User: How can a small helical binder grip a site that mixes greasy side chains, charged groups and exposed loop backbone? The target is a TY-Chap N-terminal domain-containing protein from Actinomadura sp. WAC 06369.

Target sequence: MIVLWWAGSEMEWEEFSDGLALELPDLAAGTYVVISEPGSAGEGRYIQFVQEQDKLTVEVVANCFLASDKRASVEGEQAIRAAGWSRRQGSEAGNWFSMLSWPAYSEDYQRLAEMVVVALCDGYGIEDVGTWRYKAWDESRGGRDVELTRLGLAAC

Starting binder: NFNDEEEDELYDFTEEELIAIAKRYKEDEELAALLSEKAGKYAEREPRLDNAFTVFAKNVDEDKEVALELLRTFLKDLDKAEKKAQ

Predicted starting complex, target first:
Amino acid sequence: MIVLWWAGSEMEWEEFSDGLALELPDLAAGTYVVISEPGSAGEGRYIQFVQEQDKLTVEVVANCFLASDKRASVEGEQAIRAAGWSRRQGSEAGNWFSMLSWPAYSEDYQRLAEMVVVALCDGYGIEDVGTWRYKAWDESRGGRDVELTRLGLAAC
Amino acid sequence: NFNDEEEDELYDFTEEELIAIAKRYKEDEELAALLSEKAGKYAEREPRLDNAFTVFAKNVDEDKEVALELLRTFLKDLDKAEKKAQ
Repeated sequence: MIVLWWAGSEMEWEEFSDGLALELPDLAAGTYVVISEPGSAGEGRYIQFVQEQDKLTVEVVANCFLASDKRASVEGEQAIRAAGWSRRQGSEAGNWFSMLSWPAYSEDYQRLAEMVVVALCDGYGIEDVGTWRYKAWDESRGGRDVELTRLGLAAC
Repeated sequence: NFNDEEEDELYDFTEEELIAIAKRYKEDEELAALLSEKAGKYAEREPRLDNAFTVFAKNVDEDKEVALELLRTFLKDLDKAEKKAQ
């Protein structure tokens, strides 16, 4: 039996997915959210959301921006693509991206949150997102910090 | 800015310019320190910028093609970040 002890920041994937699905619908236009792996500068894996007037865009870091020990495997990349993430073709290095027309139904946000979990868990093999941190801010209000208390992660 | 519609108002570096900048990065300690300082300044809000610089720096002596690709991304993201900060 795994004891119900959680070591500090540990979080189940369902808790992360649920928190994300609750916060995303309430992002005001102009809001940016970065959720990132703690650690050495420039080596962390991350997700970014950008809420615009009519759409929410989402990026998950791709291998071209990671050192080899942080990269997704071929199977991991196949899982990310199968979950619905796209890569830019042809021009510049690019992240995995997805987009949701705004506003959307609760089910759409839940599906997007599940896509994020697949990318982190099955794509990158990340076992515990609970130590990850977020930074959110509203560009339309001078870069004012935004709190996402339902996300369950510490702000940085 | 009323004219912020769709952009590529960012300077698009040529391959020759990127090669010259990468060469100076390796030879000019002051420039290398400046670029590293810029990457750190924007790291929390611009993770792609930060990661691109890190991968560039690790590959500048090992894989020129990868290094130039990441340098281009870093410089473009830096230009954008600094314009926002104005």

Expert: It has to cover nonpolar surface while finding partners for the polar groups it buries. All structures and effects on binding here come from a computer model's assessment of the interface, not from measurement. Each mutant is compared with the parent sequence, the best design up to that point.

User: What does E44D+K84R do? The binder's Glu44 forms a salt bridge with target Lys135, and its Lys84 grazes target Tyr32 and Glu139.

Expert: This mutant is favored by the calculation and becomes the parent sequence. The shorter Asp44 only brushes target Val34 and Lys135, while Arg84 remains as peripheral as the lysine. The salt bridge appears dispensable, but these contacts don't explain the gain, and neither mutation can be credited alone.

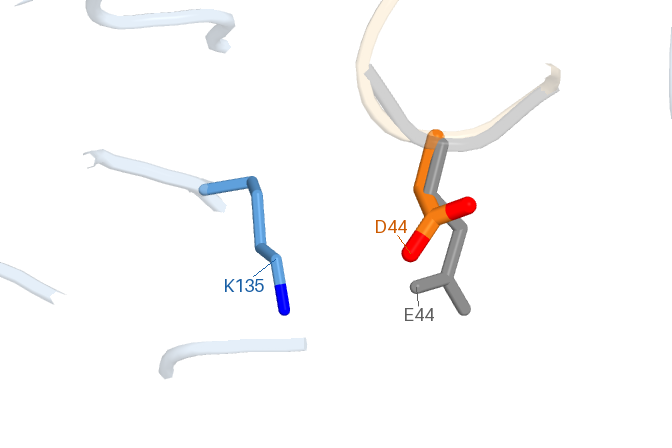
E44D beside target Lys135, with the old side chain in gray, the new one in orange and the target's residues in blue. Dashes in these pictures mark polar contacts in a single prediction; the text goes by what most predictions agree on, which may be fewer bonds.

User: What about N51H+T73W? Binder Asn51 lies against target Gly42 and Phe65 and hydrogen-bonds to the backbone of Gly44 and Phe65. Binder Thr73 also touches Phe65.

Expert: It scores far below the parent sequence, with no reliable placement on the target. Both side chains grow, so crowding around Phe65 is plausible, as is the loss of the amide's hydrogen bonds.

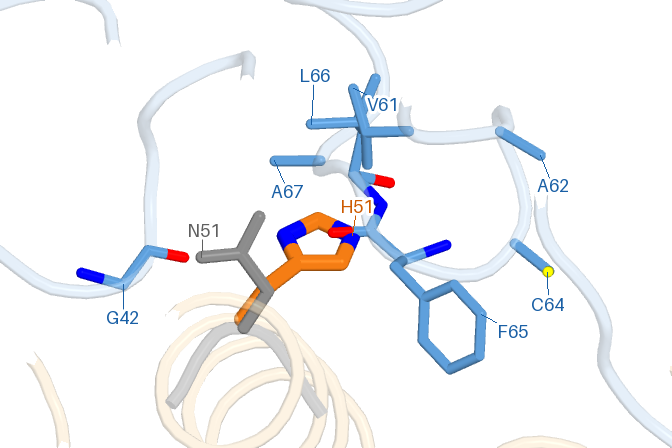
N51H overlaid on the parent's pose, near target Gly42, Phe65 and Leu66.

User: The binder's Arg48 rests against target Phe65. How does R48L fare?

Expert: The calculation strongly disfavors it, and the binding mode becomes uncertain. Leucine generally suits aromatic neighbors, so arginine may supply more than nonpolar contact, perhaps reach or charge.

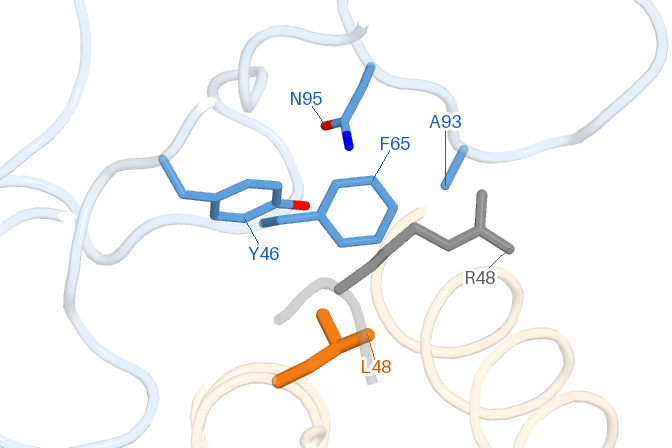
R48L overlaid on the parent's pose, with target Tyr46, Phe65, Ala93 and Asn95.

User: And R48K+K58Y? That changes the same Phe65 contact, along with binder Lys58, which pairs with target Glu43.

Expert: This mutant scores far lower, and its pose is unreliable. Lysine keeps the charge at 48 but lacks arginine's flat guanidinium group, which could matter, though Tyr58 may share the blame.

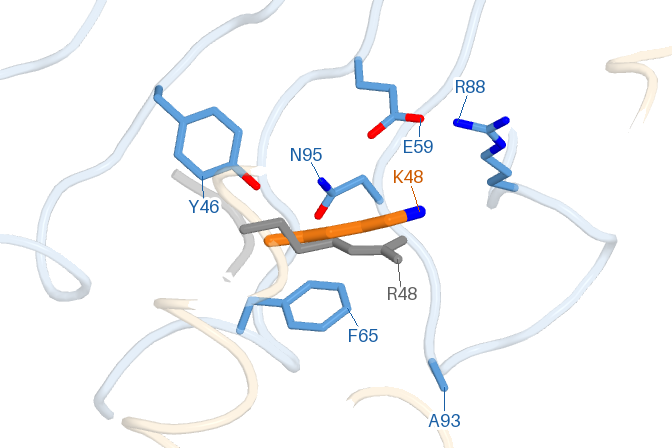
R48K near target Tyr46, Glu59 and Phe65.

User: What if R48M alone replaces the arginine against Phe65?

Expert: It is heavily disfavored, with no dependable pose. Methionine is long and flexible, so reach alone seems insufficient. The guanidinium, able both to stack and to donate hydrogen bonds, is the likelier requirement.

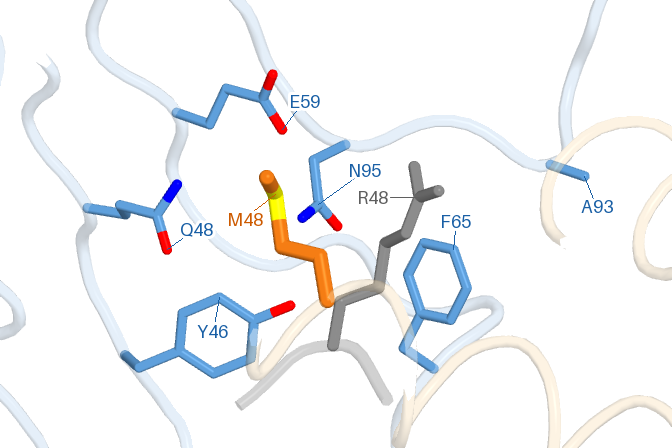
R48M near target Tyr46, Gln48, Glu59 and Phe65.

User: How about T54Y+R84K? Binder Thr54 sits against target Gly42 and hydrogen-bonds to its backbone, while Arg84 skims Tyr32 and Glu139.

Expert: The mutant falls far below the parent sequence and cannot be placed with confidence. Lys84 was compatible with the starting interface, so suspicion falls on Tyr54, whose ring may not fit so close to the loop.

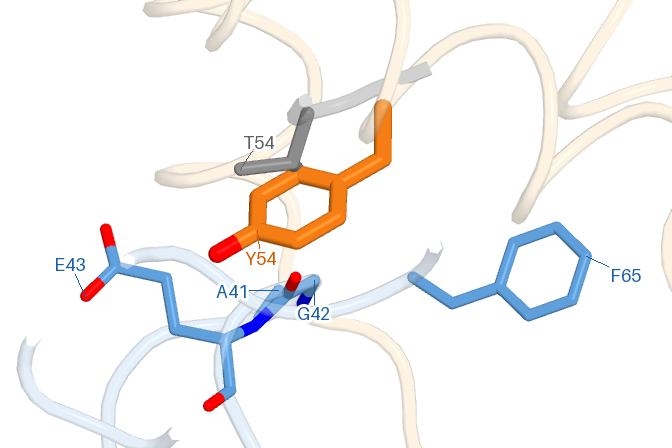
T54Y overlaid on the parent's pose, beside target Ala41, Gly42, Glu43 and Phe65.

User: What happens with N51D, at the asparagine that bonds to the target's Gly44 and Phe65 backbone?

Expert: The calculation disfavors it sharply and finds no convincing pose. Aspartate is nearly the same size, but cannot donate a hydrogen bond and probably brings a poorly compensated charge against the loops.

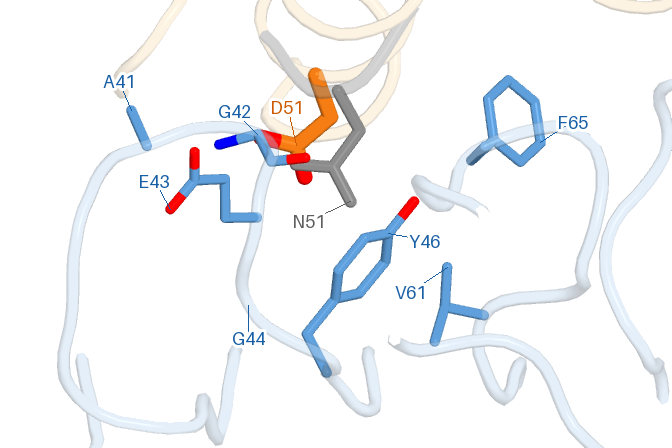
N51D near target Gly42, Gly44, Tyr46 and Phe65.

User: Take R48E+E69A. Binder Arg48 contacts Phe65, and binder Glu69 now just grazes target Glu92.

Expert: It scores far below the parent sequence, leaving the arrangement unresolved. Ala69 isn't tested separately, but removing the guanidinium and reversing the charge seems the likelier cause, in line with the other mutations at 48.

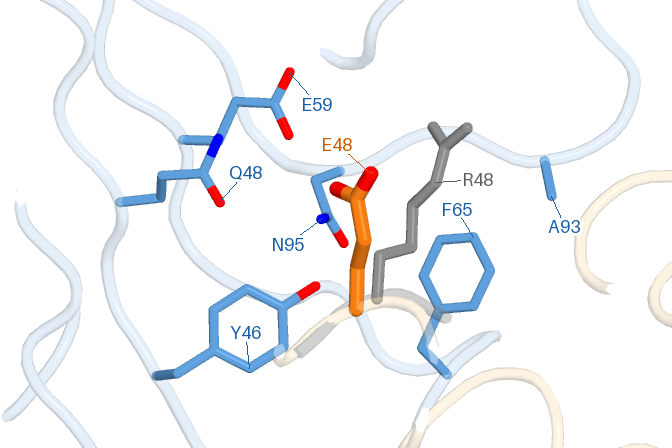
R48E overlaid on the parent's pose, near target Tyr46, Glu59 and Phe65.

User: Binder Asp50 touches target Gly42 and hydrogen-bonds to its backbone. What does D50A do?

Expert: It scores above the parent sequence and takes its place. Ala50 makes only slight contact with Gly42, and the salt bridge from binder Lys58 to target Glu43 disappears too. Lost contacts don't explain a gain. Possibly alanine stabilizes the helix, or removes a charge that is costly to bury near target Glu43.

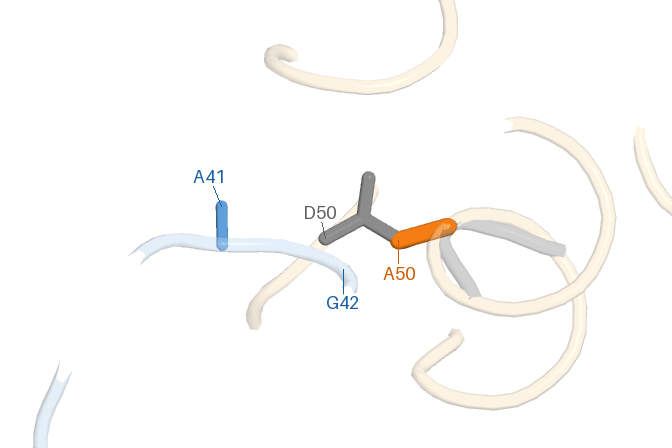
D50A beside target Ala41 and Gly42.

User: What about E5Q+R45K? Binder Glu5 has no lasting target contact. Binder Arg45 lies against target Trp137 and the like-charged Lys135, hydrogen-bonds to the Gly143 backbone and forms a salt bridge with Asp145.

Expert: This mutant is strongly disfavored. Gln5 stays off the target, and Lys45 retains only the Trp137 contact. The likely cause is that lysine, despite its charge, cannot span the partners that a guanidinium holds together, though Gln5 could contribute.

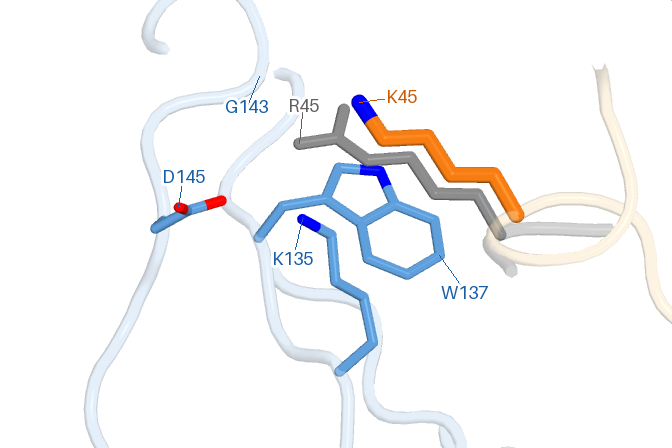
R45K with target Lys135, Trp137, Gly143 and Asp145.

User: In this parent sequence, binder Asn51 touches target Tyr46 as well as Gly42 and Phe65, and keeps both backbone bonds. How does N51M fare?

Expert: It scores far lower, with no trustworthy pose. Methionine could suit the aromatic rings, but would presumably leave the target's backbone groups without partners.

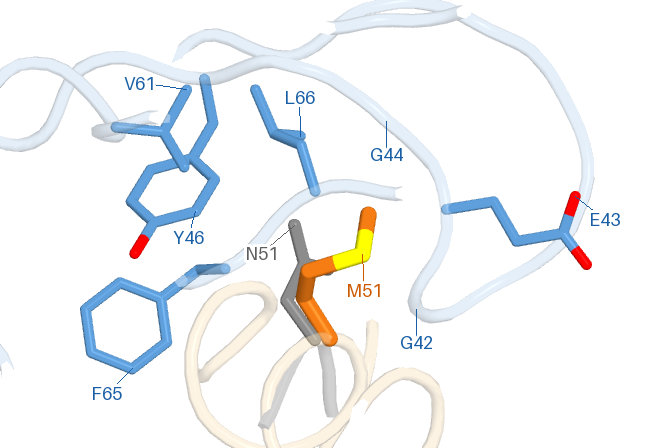
N51M overlaid on the parent's pose, near target Gly42, Gly44, Tyr46 and Phe65.

User: And N51D at that same backbone-bonding position, now that Ala50 is its neighbor?

Expert: It is again heavily disfavored, and the pose is uncertain. Repulsion from Asp50 therefore cannot be the whole explanation for the earlier result. The neutral amide itself seems to matter.

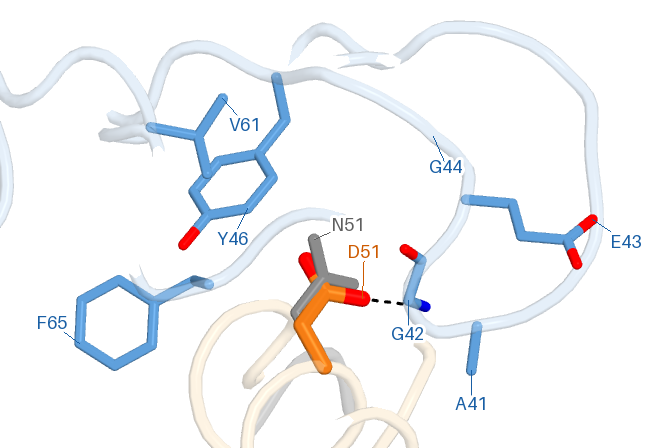
N51D in the Ala50 background, near target Gly42, Gly44, Tyr46 and Phe65.

User: What does F2I do? Phe2 lies in the binder's N-terminal loop, without steady target contact.

Expert: It scores about level with the parent sequence, which is retained. Ile2 also stays clear of the target, so the interface probably doesn't register the swap.

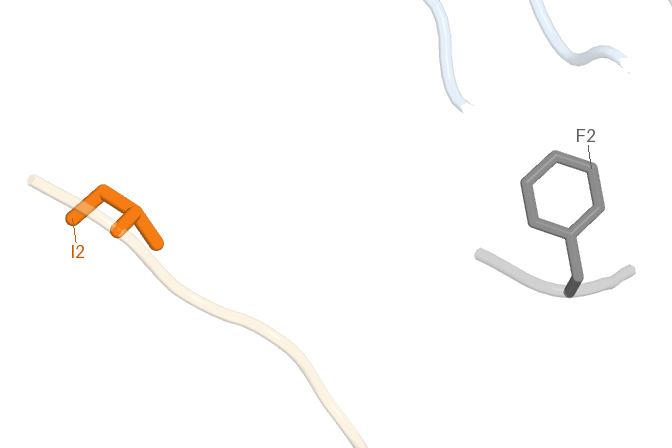
F2I with the old binder overlaid on the new pose, and no target residue close enough to draw.

User: Binder Arg72, in the fourth helix, brushes target Ser91 and Glu92. What about R72S?

Expert: The calculation is essentially indifferent, so Arg72 stays. Serine makes no persistent contact, suggesting that the arginine's glancing touch contributes little.

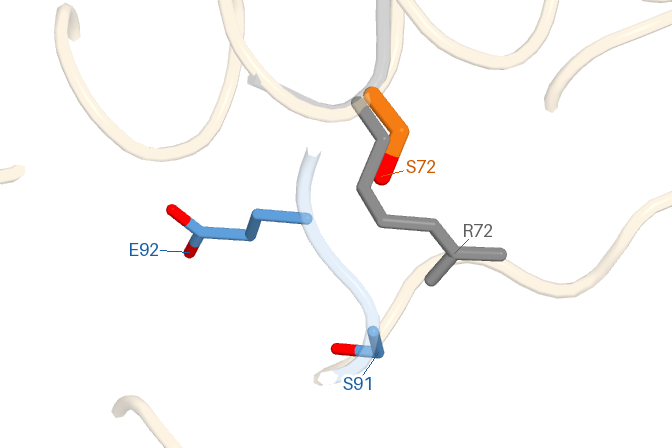
R72S near target Ser91 and Glu92.

User: Binder Lys76 lies against target Glu92 and forms a salt bridge with it. How does K76R compare?

Expert: The two score about the same, and the parent sequence is kept. Arg76 has no steady target contact, so this salt bridge seems expendable, perhaps because water competes well for both charges.

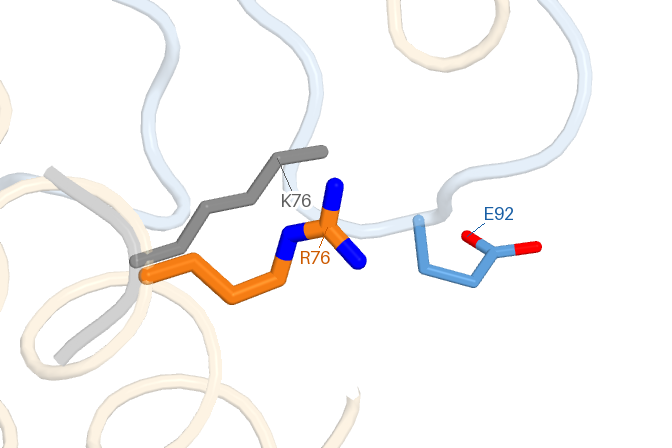
K76R near target Glu92.

User: And N3D? Asn3, in the binder's N-terminal loop, has no regular partner on the target.

Expert: It is neither favored nor disfavored, and isn't carried forward. Asp3 grazes target Arg88, a complementary charge, but apparently too loosely to matter.

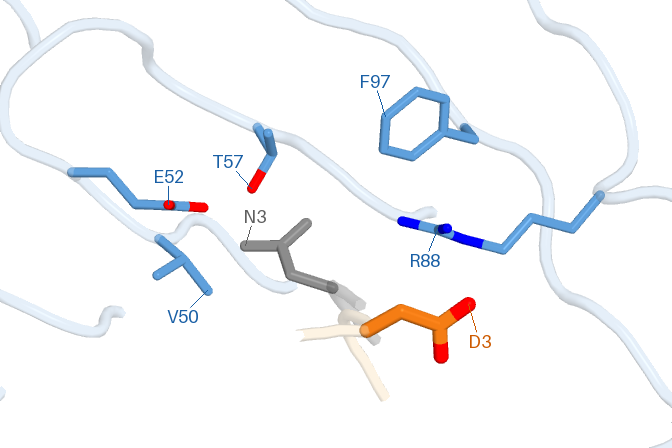
N3D near target Glu52, Arg88 and Phe97.

User: What about D4Y+R45L? Binder Asp4 has no steady target contact, while Arg45 engages Lys135, Trp137, Gly143 and Asp145.

Expert: The mutant scores below the parent sequence. Tyr4 stays off the target, and Leu45 still lies against Lys135 and Trp137 but loses the bonds to Gly143 and Asp145, which probably explains the drop. The penalty is smaller than with Lys45, perhaps because leucine keeps more packing and avoids repelling Lys135, though the accompanying mutations blur that comparison.

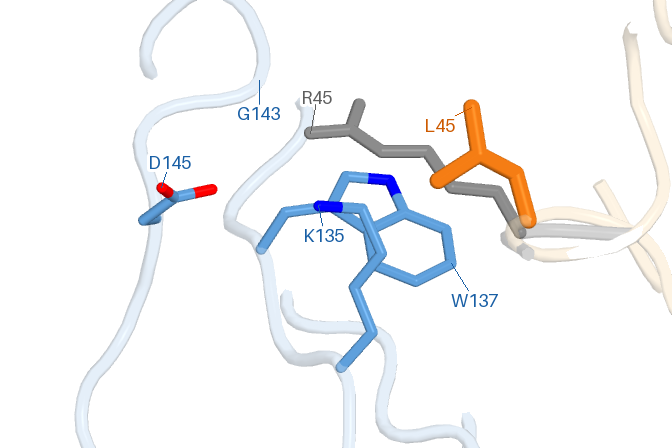
R45L with target Lys135, Trp137, Gly143 and Asp145.

User: Binder Pro47, early in the third helix, nestles against target Val34 and Tyr46. What does P47Y do?

Expert: The calculation disfavors it strongly, and no reliable pose emerges. Tyrosine may be too large for that spot, and losing proline's rigidity could also loosen the start of the helix.

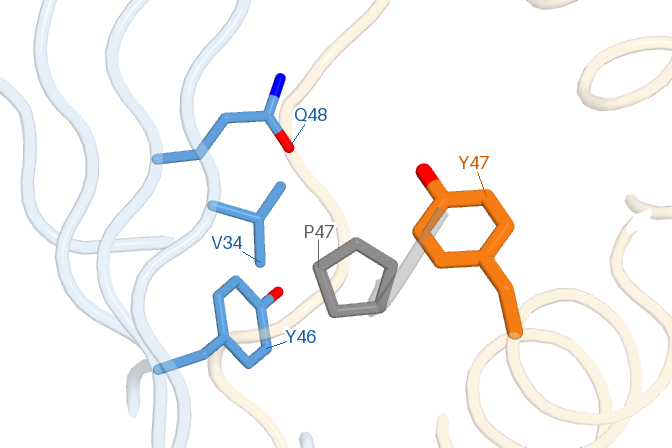
P47Y overlaid on the parent's pose, with target Val34, Tyr46 and Gln48.

User: Which design comes out best overall?

Expert: The one carrying E44D+D50A+K84R. It scores above the starting binder, and its interface is predicted with confidence.

Final binder: NFNDEEEDELYDFTEEELIAIAKRYKEDEELAALLSEKAGKYADREPRLANAFTVFAKNVDEDKEVALELLRTFLKDLDKAEKRAQ

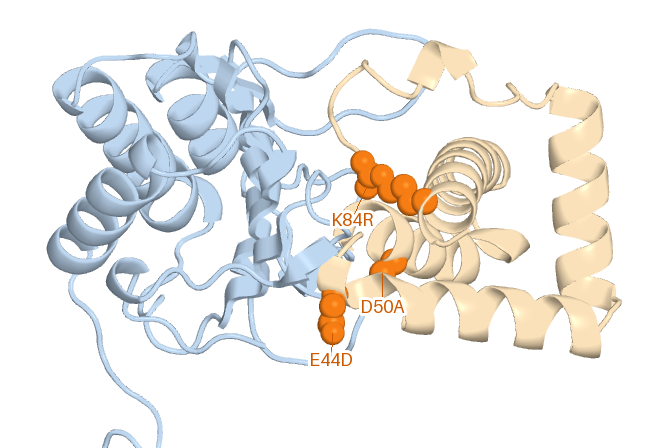
The whole final complex, with the target in pale blue, the binder in pale orange and the side chains that differ from the start as orange spheres.

User: So what does this target want from a binder?

Expert: The predictions favor a close fit around target Phe65 and the Gly42 loop. On the binder, position 51 wants asparagine, whose neutral amide bonds to the target's Gly44 and Phe65 backbone. Position 48 wants arginine, which rests on Phe65 and, in the final model, pairs with target Glu92. Arg45 appears to be another anchor, joining target Trp137, Gly143 and Asp145.

Compact side chains suit the tight spots: binder Pro47 against target Val34 and Tyr46, and probably Thr54 against Gly42. Alanine is preferred to aspartate at 50. Binder Ala52, Val55, Leu70 and Thr73 complete the packing around Phe65, although none is tested alone.

The calculation argues against bulky rings at 47 and probably 54, acidic or nonpolar replacements at 51, and trading away either anchoring arginine, seemingly even for lysine. The salt bridges from binder positions 44, 58 and 76 look optional, and the single mutations in the N-terminal loop make little difference to predicted binding.